Target, bacterial large ribosomal subunit protein uL24: MSIDLKKGDTIKVMAGKDRSKTGKVVGVDRKSGLLTVEGVNIRTRFERSKRQNQKGQKVQFPAPFNPSKVMLVCPNCGQITRIGHVIASSGKKLRACKKCKSSF

Starting nanobody (VHH), numbered sequentially: QVQLQESGGGLVQPGGSLRLSCAASGDTSNIFRTGWYRQSPGKQRELVATISKNGGTHHVYSVKGRFTISRENAKNAWYLQMNSLKPEDTGVYYCHAGVYGQPFSWGQGTQVTVSS

Modelled complex:
Amino acid sequence: MSIDLKKGDTIKVMAGKDRSKTGKVVGVDRKSGLLTVEGVNIRTRFERSKRQNQKGQKVQFPAPFNPSKVMLVCPNCGQITRIGHVIASSGKKLRACKKCKSSF
Amino acid sequence: QVQLQESGGGLVQPGGSLRLSCAASGDTSNIFRTGWYRQSPGKQRELVATISKNGGTHHVYSVKGRFTISRENAKNAWYLQMNSLKPEDTGVYYCHAGVYGQPFSWGQGTQVTVSS
Repeated sequence: MSIDLKKGDTIKVMAGKDRSKTGKVVGVDRKSGLLTVEGVNIRTRFERSKRQNQKGQKVQFPAPFNPSKVMLVCPNCGQITRIGHVIASSGKKLRACKKCKSSF
Repeated sequence: QVQLQESGGGLVQPGGSLRLSCAASGDTSNIFRTGWYRQSPGKQRELVATISKNGGTHHVYSVKGRFTISRENAKNAWYLQMNSLKPEDTGVYYCHAGVYGQPFSWGQGTQVTVSS
């Protein structure tokens, strides 16, 4: 159910420290059910230089997080929506926007 | 951060036309979708039309055939051509931008009044 999201989707964070931010899904880990979203849940890691006299550097990255608090930004109408489903004429199950009813 | 400025609102008679404009400034490189919402007194803000950065458009049913959204990428601007205006189109119109890594951005709104 929470894995209806796919790489390339745009989401909005509905709760927590990143509330209201929107971002592009760059990864979905189906084993853990975690989501990686560009610009969301950013963590900083400090990498030390092996050379003396060189400063280390900050490395920022989007860490995986639980998708329970995100909603889809519909690719067709741009509204914040839950994901519905419809059956295409080909018989394939497609995702659908519950706001504008378009499939995707 | 992205800042949005609307223009083009006003008072018009039923059947008339207006063209709304929105200009974006600031860090516009992460805009993925732009559009227009409107709010009538006592009602919630509602979608009117959107356009993706790839040019795909969506208009809500109540304005299809009357309103047309367009975008000038080089100017970071988008427009709403409103024809055949009706009294029920009266409200405050807000330009809108979806920006990766940020909350949605909103203009301050421009009043459109359709009245005889």

The site consists of several target strands and a cysteine-containing loop. On the strands, target T22 hydrogen-bonds to the backbone of the binder's CDR3, while T10, G23, K24, V73 and I80 offer surface for aromatic side chains. The loop around target P75, N76 and C77 meets CDR1 and CDR2. All structures here are computed, as is every verdict on whether a mutation strengthens, weakens or maintains binding. Each candidate is compared with the template, the best design so far, and mutations always refer to the binder.

## Candidate 1

The mutations are R33->I/G56->N/H58->Y/V99->A. In CDR1, R33 hydrogen-bonds to the backbone of target P75 and N76 and rests on G78. In CDR2, G56 has no stable contact and H58 lies against target N76 and C77. The CDR3 residue V99 bonds through its backbone to target T22.

Predicted affinity rises, and this becomes the template. I33 only grazes target C77 and G78, N56 remains unengaged, Y58 lies against target C77 and C100, and A99 keeps the backbone bond. Binder T50 gains packing on target C77, and binder F104 on target K12, although binder K53 nears the like-charged target K24. Better packing may outweigh the lost arginine bonds, but no single mutation can be credited.

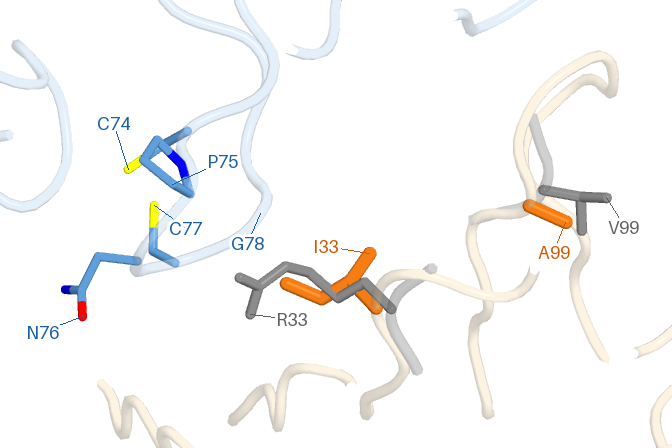
R33->I and V99->A with target C74 to G78, showing old side chains in gray, new ones in orange and target residues in blue. Here and below, any dashes link polar atoms that lie close in one sampled model; the text counts only contacts that most of the models share.

## Candidate 2

In F32->S/A99->T/Q102->D/P103->Y, the CDR1 phenylalanine being replaced covers target T10, T22 and V73. A99 and Q102 make backbone bonds to target T22, and P103 touches target S20.

The candidate scores far below the template, with no reliable binding pose. Serine probably leaves the surface under F32 uncovered, though the CDR3 mutations could matter as much.

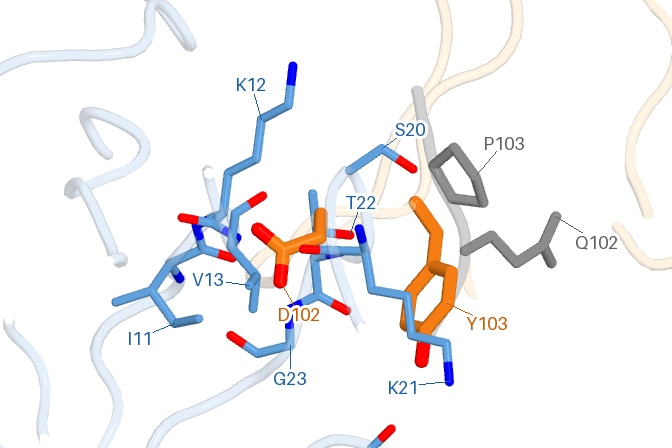
Q102->D and P103->Y overlaid on the template pose, near target K12, S20, K21 and T22.

## Candidate 3

F32->W/Y58->F/Y100->I/F104->W alters four aromatic residues. F32 and F104 share target T22 and V73, with F104 also reaching K12 and I80. Y58 meets the target cysteines, and binder Y100 covers target T10, G23 and K24.

The predicted effect is strongly negative, and the model cannot place the binder confidently. All the replacements are hydrophobic, so shape or the lost hydroxyls may matter; the tryptophans could crowd each other.

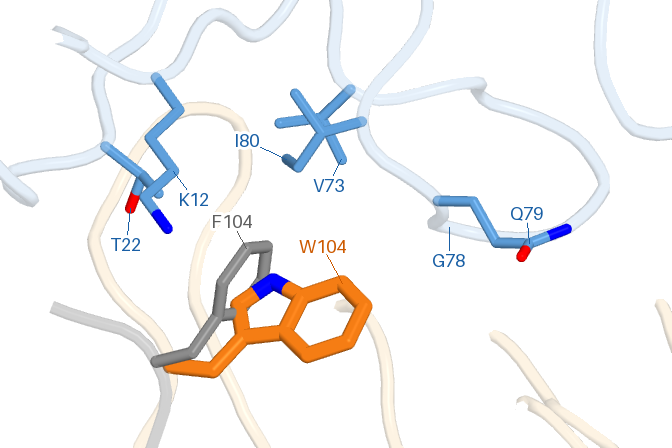
F104->W overlaid on the template pose, near target K12, T22, V73 and I80.

## Candidate 4

Next comes F32->N/I33->Y/T50->Y/Y100->Q. F32 and Y100 both lie on target T10, I33 skims the cysteine loop, and T50 in CDR2 hydrogen-bonds to the backbone of target C77.

Predicted affinity falls sharply, leaving no trustworthy pose. Plausibly, the amides cannot replace rings on the strands, while the new tyrosines are too bulky beside the loop.

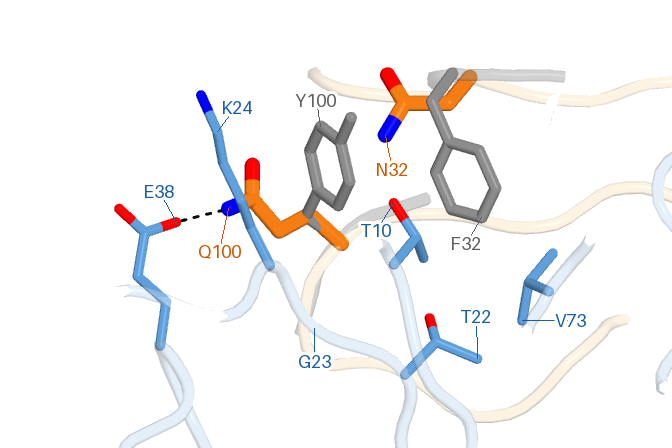
Y100->Q and F32->N with target T10, T22, G23, K24 and V73.

## Candidate 5

G101->R adds a side chain to a CDR3 residue that pairs backbone to backbone with target T22.

It scores below the template. R101 keeps that pairing, forms a salt bridge with target E38 and packs against G39. However, binder Q102 loses its bond to the backbone of target T22, and binder F104 leaves target K12. The salt bridge seems to come at the price of disturbing the rest of CDR3.

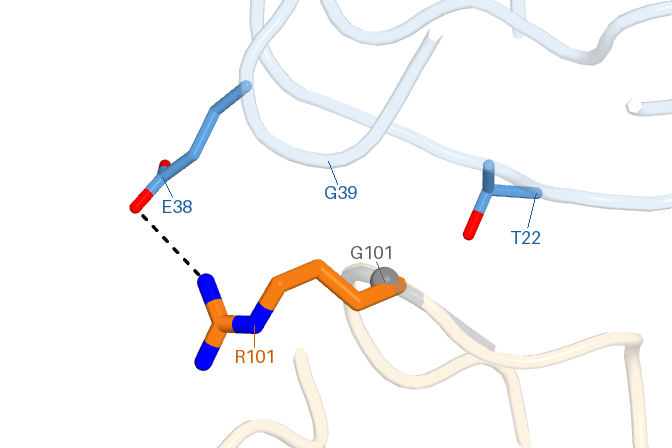
G101->R with target T22, E38 and G39.

## Candidate 6

A99->P changes another residue whose backbone bonds to target T22.

The predicted effect is severely negative, and no dependable pose emerges. Proline lacks an amide hydrogen and restricts backbone angles, either of which could disrupt the bonding that both valine and alanine allow.

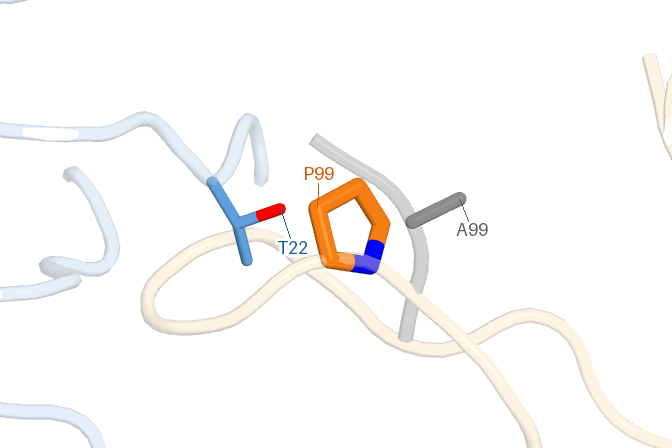
A99->P overlaid on the template pose beside target T22.

## Candidate 7

S52->N replaces a CDR2 serine that has no persistent target contact.

Predicted affinity rises, and the mutation enters the template. N52 hydrogen-bonds to the backbone of target P75. The longer asparagine apparently reaches a carbonyl that serine cannot, restoring a bond to a residue that binder R33 engaged at the start.

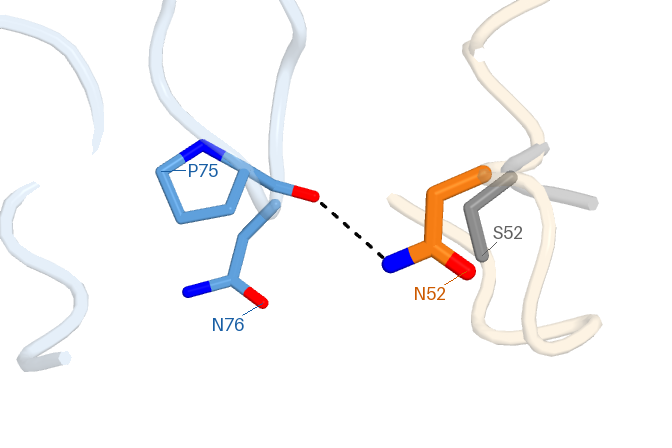
S52->N with target P75 and N76.

## Candidate 8

G101->R is now made with N52 present. The glycine still pairs with the backbone of target T22.

This candidate scores well below the template. The salt bridge to target E38 and packing on G39 return, as do the losses at binder Q102 and F104. N52 evidently does not relieve the disturbance in CDR3.

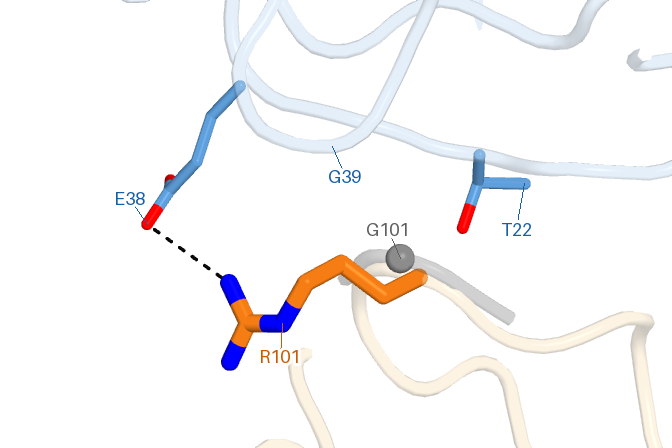
G101->R with target T22, E38 and G39.

## Candidate 9

G98->V enlarges a CDR3 glycine that makes no regular contact with the target.

Predicted affinity drops steeply. V98 merely brushes target V73 and G78, while binder F32 loses its packing on target T22 and binder Y100 loses target G23. Binder K53 moves away from target K24, without evident benefit. The branched side chain probably wedges the rings away from the strands, so a residue without contacts is not necessarily free to change.

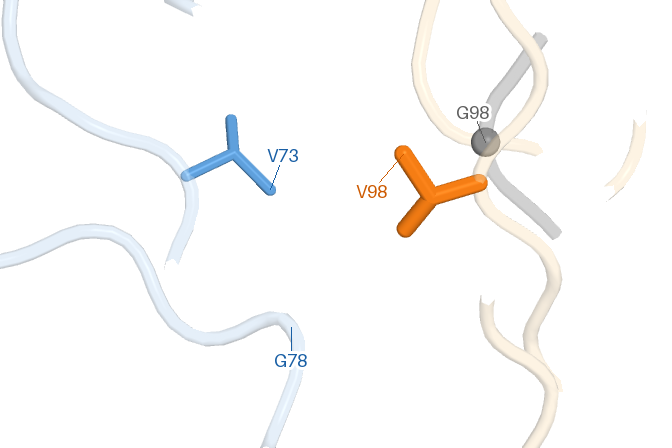
G98->V with target V73 and G78.

## Candidate 10

F32->T/I33->Q/G101->H/Q102->Y acts on CDR1 and CDR3. F32 covers target T10, T22 and V73, and I33 rests on target G78. G101 and Q102 pair with the backbone of target T22.

With no credible pose, the candidate scores far below the template. Losing the ring at binder position 32 is again a possible cause, but it is not isolated.

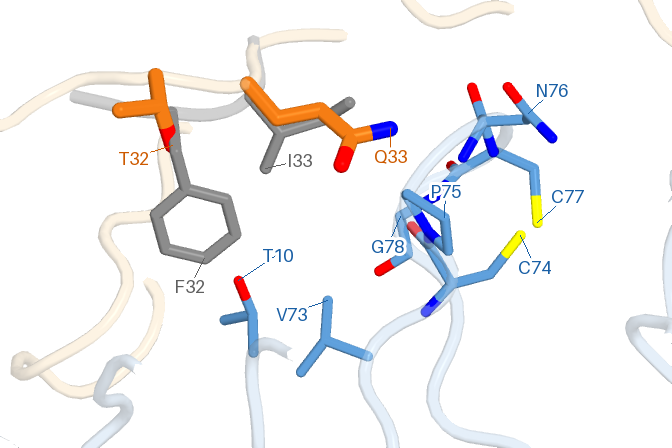
I33->Q and F32->T overlaid on the template pose, near target T10 and V73 to G78.

## Candidate 11

The set here is I33->S/Y100->F/Q102->R/F104->L. I33 touches target G78, Y100 covers target T10, G23 and K24, Q102 bonds to target T22, and F104 spans target K12, T22, V73 and I80.

The predicted effect is heavily negative, and the pose becomes uncertain. The smaller side chains may thin the packing, and R102 may be repelled by target lysines such as K21.

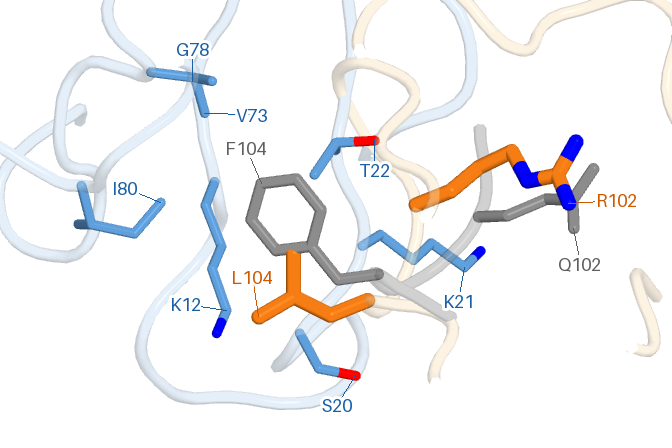
F104->L and Q102->R overlaid on the template pose, near target K12, K21, T22, V73 and I80.

## Candidate 12

F32->Y/Y58->H/G101->R touches each CDR. F32 sits on target T10, T22 and V73, Y58 on target C77 and C100, and G101 along the backbone of target T22.

The candidate scores above the template and replaces it. Y32 retains the ring's packing and adds a hydrogen bond to target T22. H58 keeps the cysteine contacts, and binder T50 gains a bond to the backbone of target N76. R101 again bridges to target E38 and packs on G39. Binder F104 still leaves target K12, but this time binder Q102 keeps its backbone pairing.

Arginine alone lowers predicted affinity in the earlier templates, so Y32 or H58 may accommodate it or simply outweigh its cost. Their shares cannot be separated.

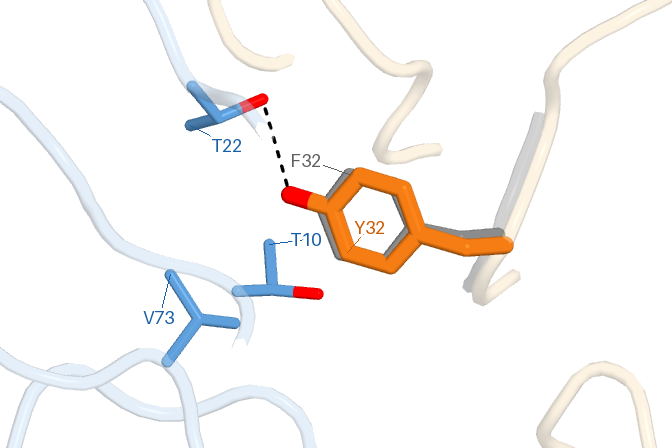
F32->Y with target T10, T22 and V73.

## Candidate 13

In T50->R/A99->S/Q102->Y/F104->A, the original threonine bonds to the backbone of target N76 and C77. A99 and Q102 bond to target T22, and F104 covers target T22, V73 and I80.

Predicted affinity falls a long way, and no convincing pose is found. Arginine may not fit where threonine meets the loop, and alanine probably leaves the hydrophobic patch bare.

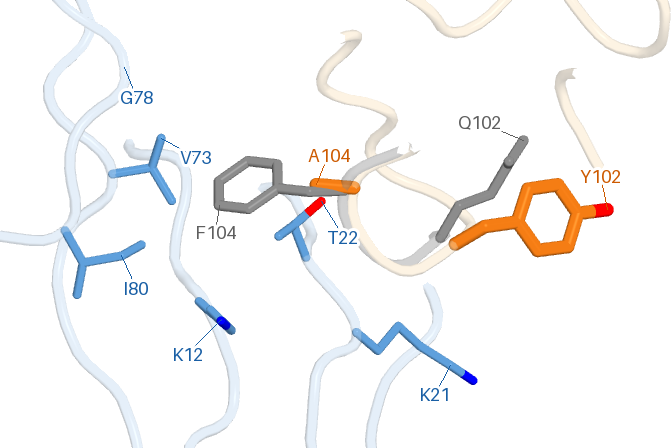
F104->A and Q102->Y overlaid on the template pose, near target K21, T22, V73 and I80.

## Candidate 14

Y32->F/I33->L/R101->G combines two reversions with an isomer swap. Y32 hydrogen-bonds to target T22, I33 touches target G78, and R101 forms the salt bridge with target E38.

The predicted effect is negative. L33 still touches target G78, but the tyrosine bond and salt bridge disappear. Binder F32 also misses target V73, and binder T50 loses its bond to target N76. New packing of binder H58 on target N76, and of binder F104 on target K12, apparently fails to compensate.

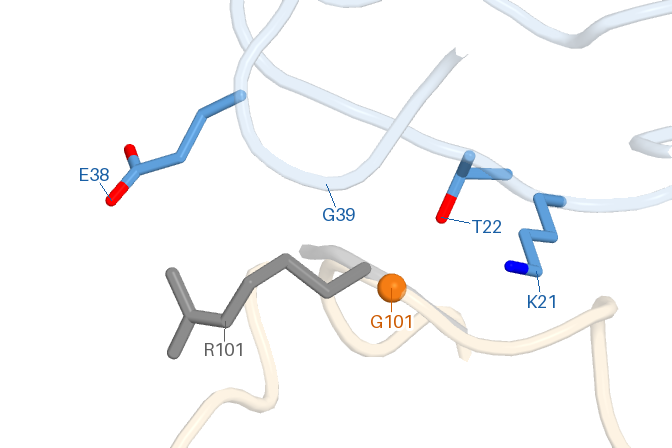
R101->G with target K21, T22, E38 and G39.

## Candidate 15

Y32->I/N52->T/H58->A/Y100->R replaces both tyrosines lying on target T10, the asparagine bonded to target P75, and the histidine against target C77 and C100.

It scores far below the template and lacks a well-defined pose. Several anchors are replaced at once, and R100 would also bring positive charge toward target K24.

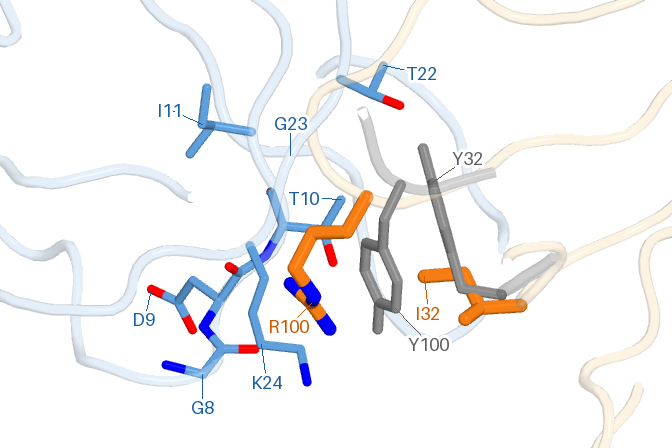
Y100->R and Y32->I overlaid on the template pose, near target T10, T22, G23 and K24.

## Candidate 16

H58->M alters only the residue packed against target C77 and C100.

Predicted affinity falls markedly, and the binder can no longer be placed with confidence. Since histidine and tyrosine both serve here, the surface may prefer a flat ring with a polar group to a flexible hydrophobic chain.

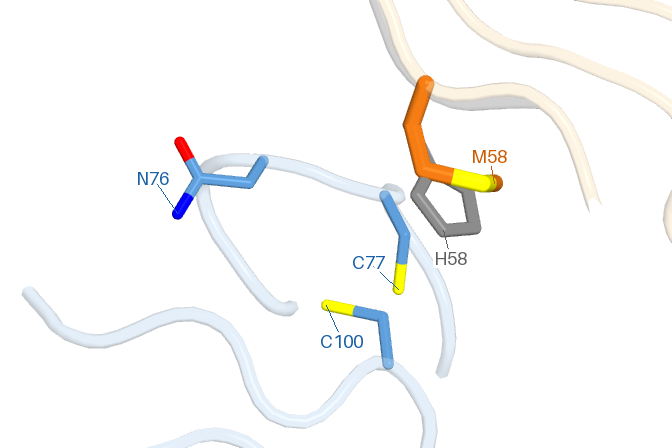
H58->M overlaid on the template pose, near target N76, C77 and C100.

## Candidate 17

H58->N/G98->P/A99->R/R101->G changes the ring on the target cysteines, a glycine without stable contacts, and two residues bonded to target T22. R101 also engages target E38 and G39.

The predicted effect is strongly negative, with no reliable pose. Binder positions 58, 98 and 99 have each proved sensitive to a single mutation, so any of them could be responsible.

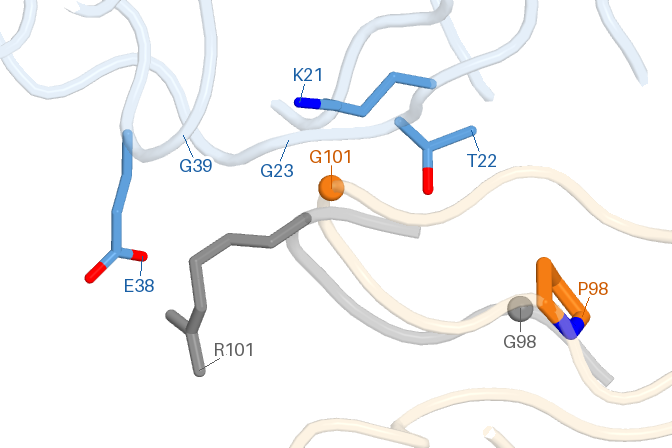
R101->G and G98->P overlaid on the template pose, near target T22, E38 and G39.

## Candidate 18

The mutations are Y32->F/R101->K/P103->V. Y32 packs on the strands and bonds to target T22, R101 bridges to target E38, and P103 rests on target S20.

The candidate scores far below the template. F32 keeps the packing but lacks the hydrogen bond, K101 preserves the salt bridge, and V103 still touches target S20. These contacts do not explain so large a drop; losing proline's rigidity may contribute.

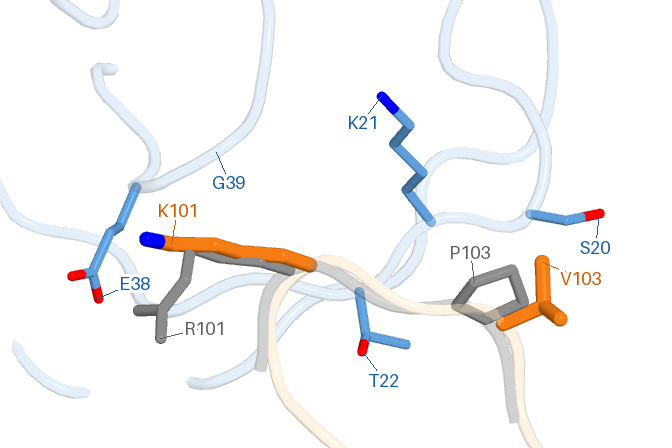
R101->K and P103->V with target S20, K21, T22, E38 and G39.

## The resulting design

The best design is candidate 12: QVQLQESGGGLVQPGGSLRLSCAASGDTSNIYITGWYRQSPGKQRELVATINKNGNTHHVYSVKGRFTISRENAKNAWYLQMNSLKPEDTGVYYCHAGAYRQPFSWGQGTQVTVSS

It carries F32->Y/R33->I/S52->N/G56->N/V99->A/G101->R, with position 58 back at histidine. Its predicted affinity is far above that of the starting nanobody, and its interface is modelled with confidence.

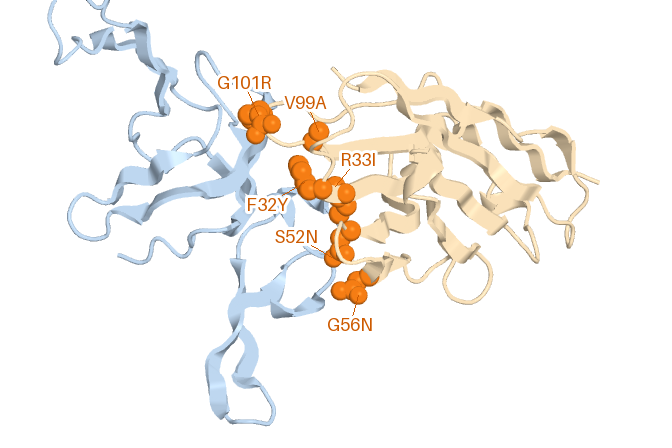
The final complex, with the target in pale blue, the binder in pale orange and side chains differing from the start as orange spheres.

## What the target wants

The predictions favor a CDR3 whose backbone at positions 99, 101 and 102 bonds to target T22, flanked by aromatic rings. Binder Y32 covers target T10, T22 and V73 and adds a hydrogen bond. Binder Y100 covers target T10, G23 and K24, and binder F104 covers target T22, V73 and I80. The need for these rings is inferred, since they are only ever replaced alongside other mutations.

At the cysteine loop, the predictions favor compact polar residues that bond to the target backbone, binder T50 and N52, together with histidine or tyrosine at binder position 58. Arginine at binder position 101 reaches target E38, but appears in an improved design only with Y32 and H58.

The predictions argue against valine at binder position 98, proline at 99 and methionine at 58. They also discourage replacing several packing residues together, or gaining a salt bridge at the expense of backbone pairing with target T22.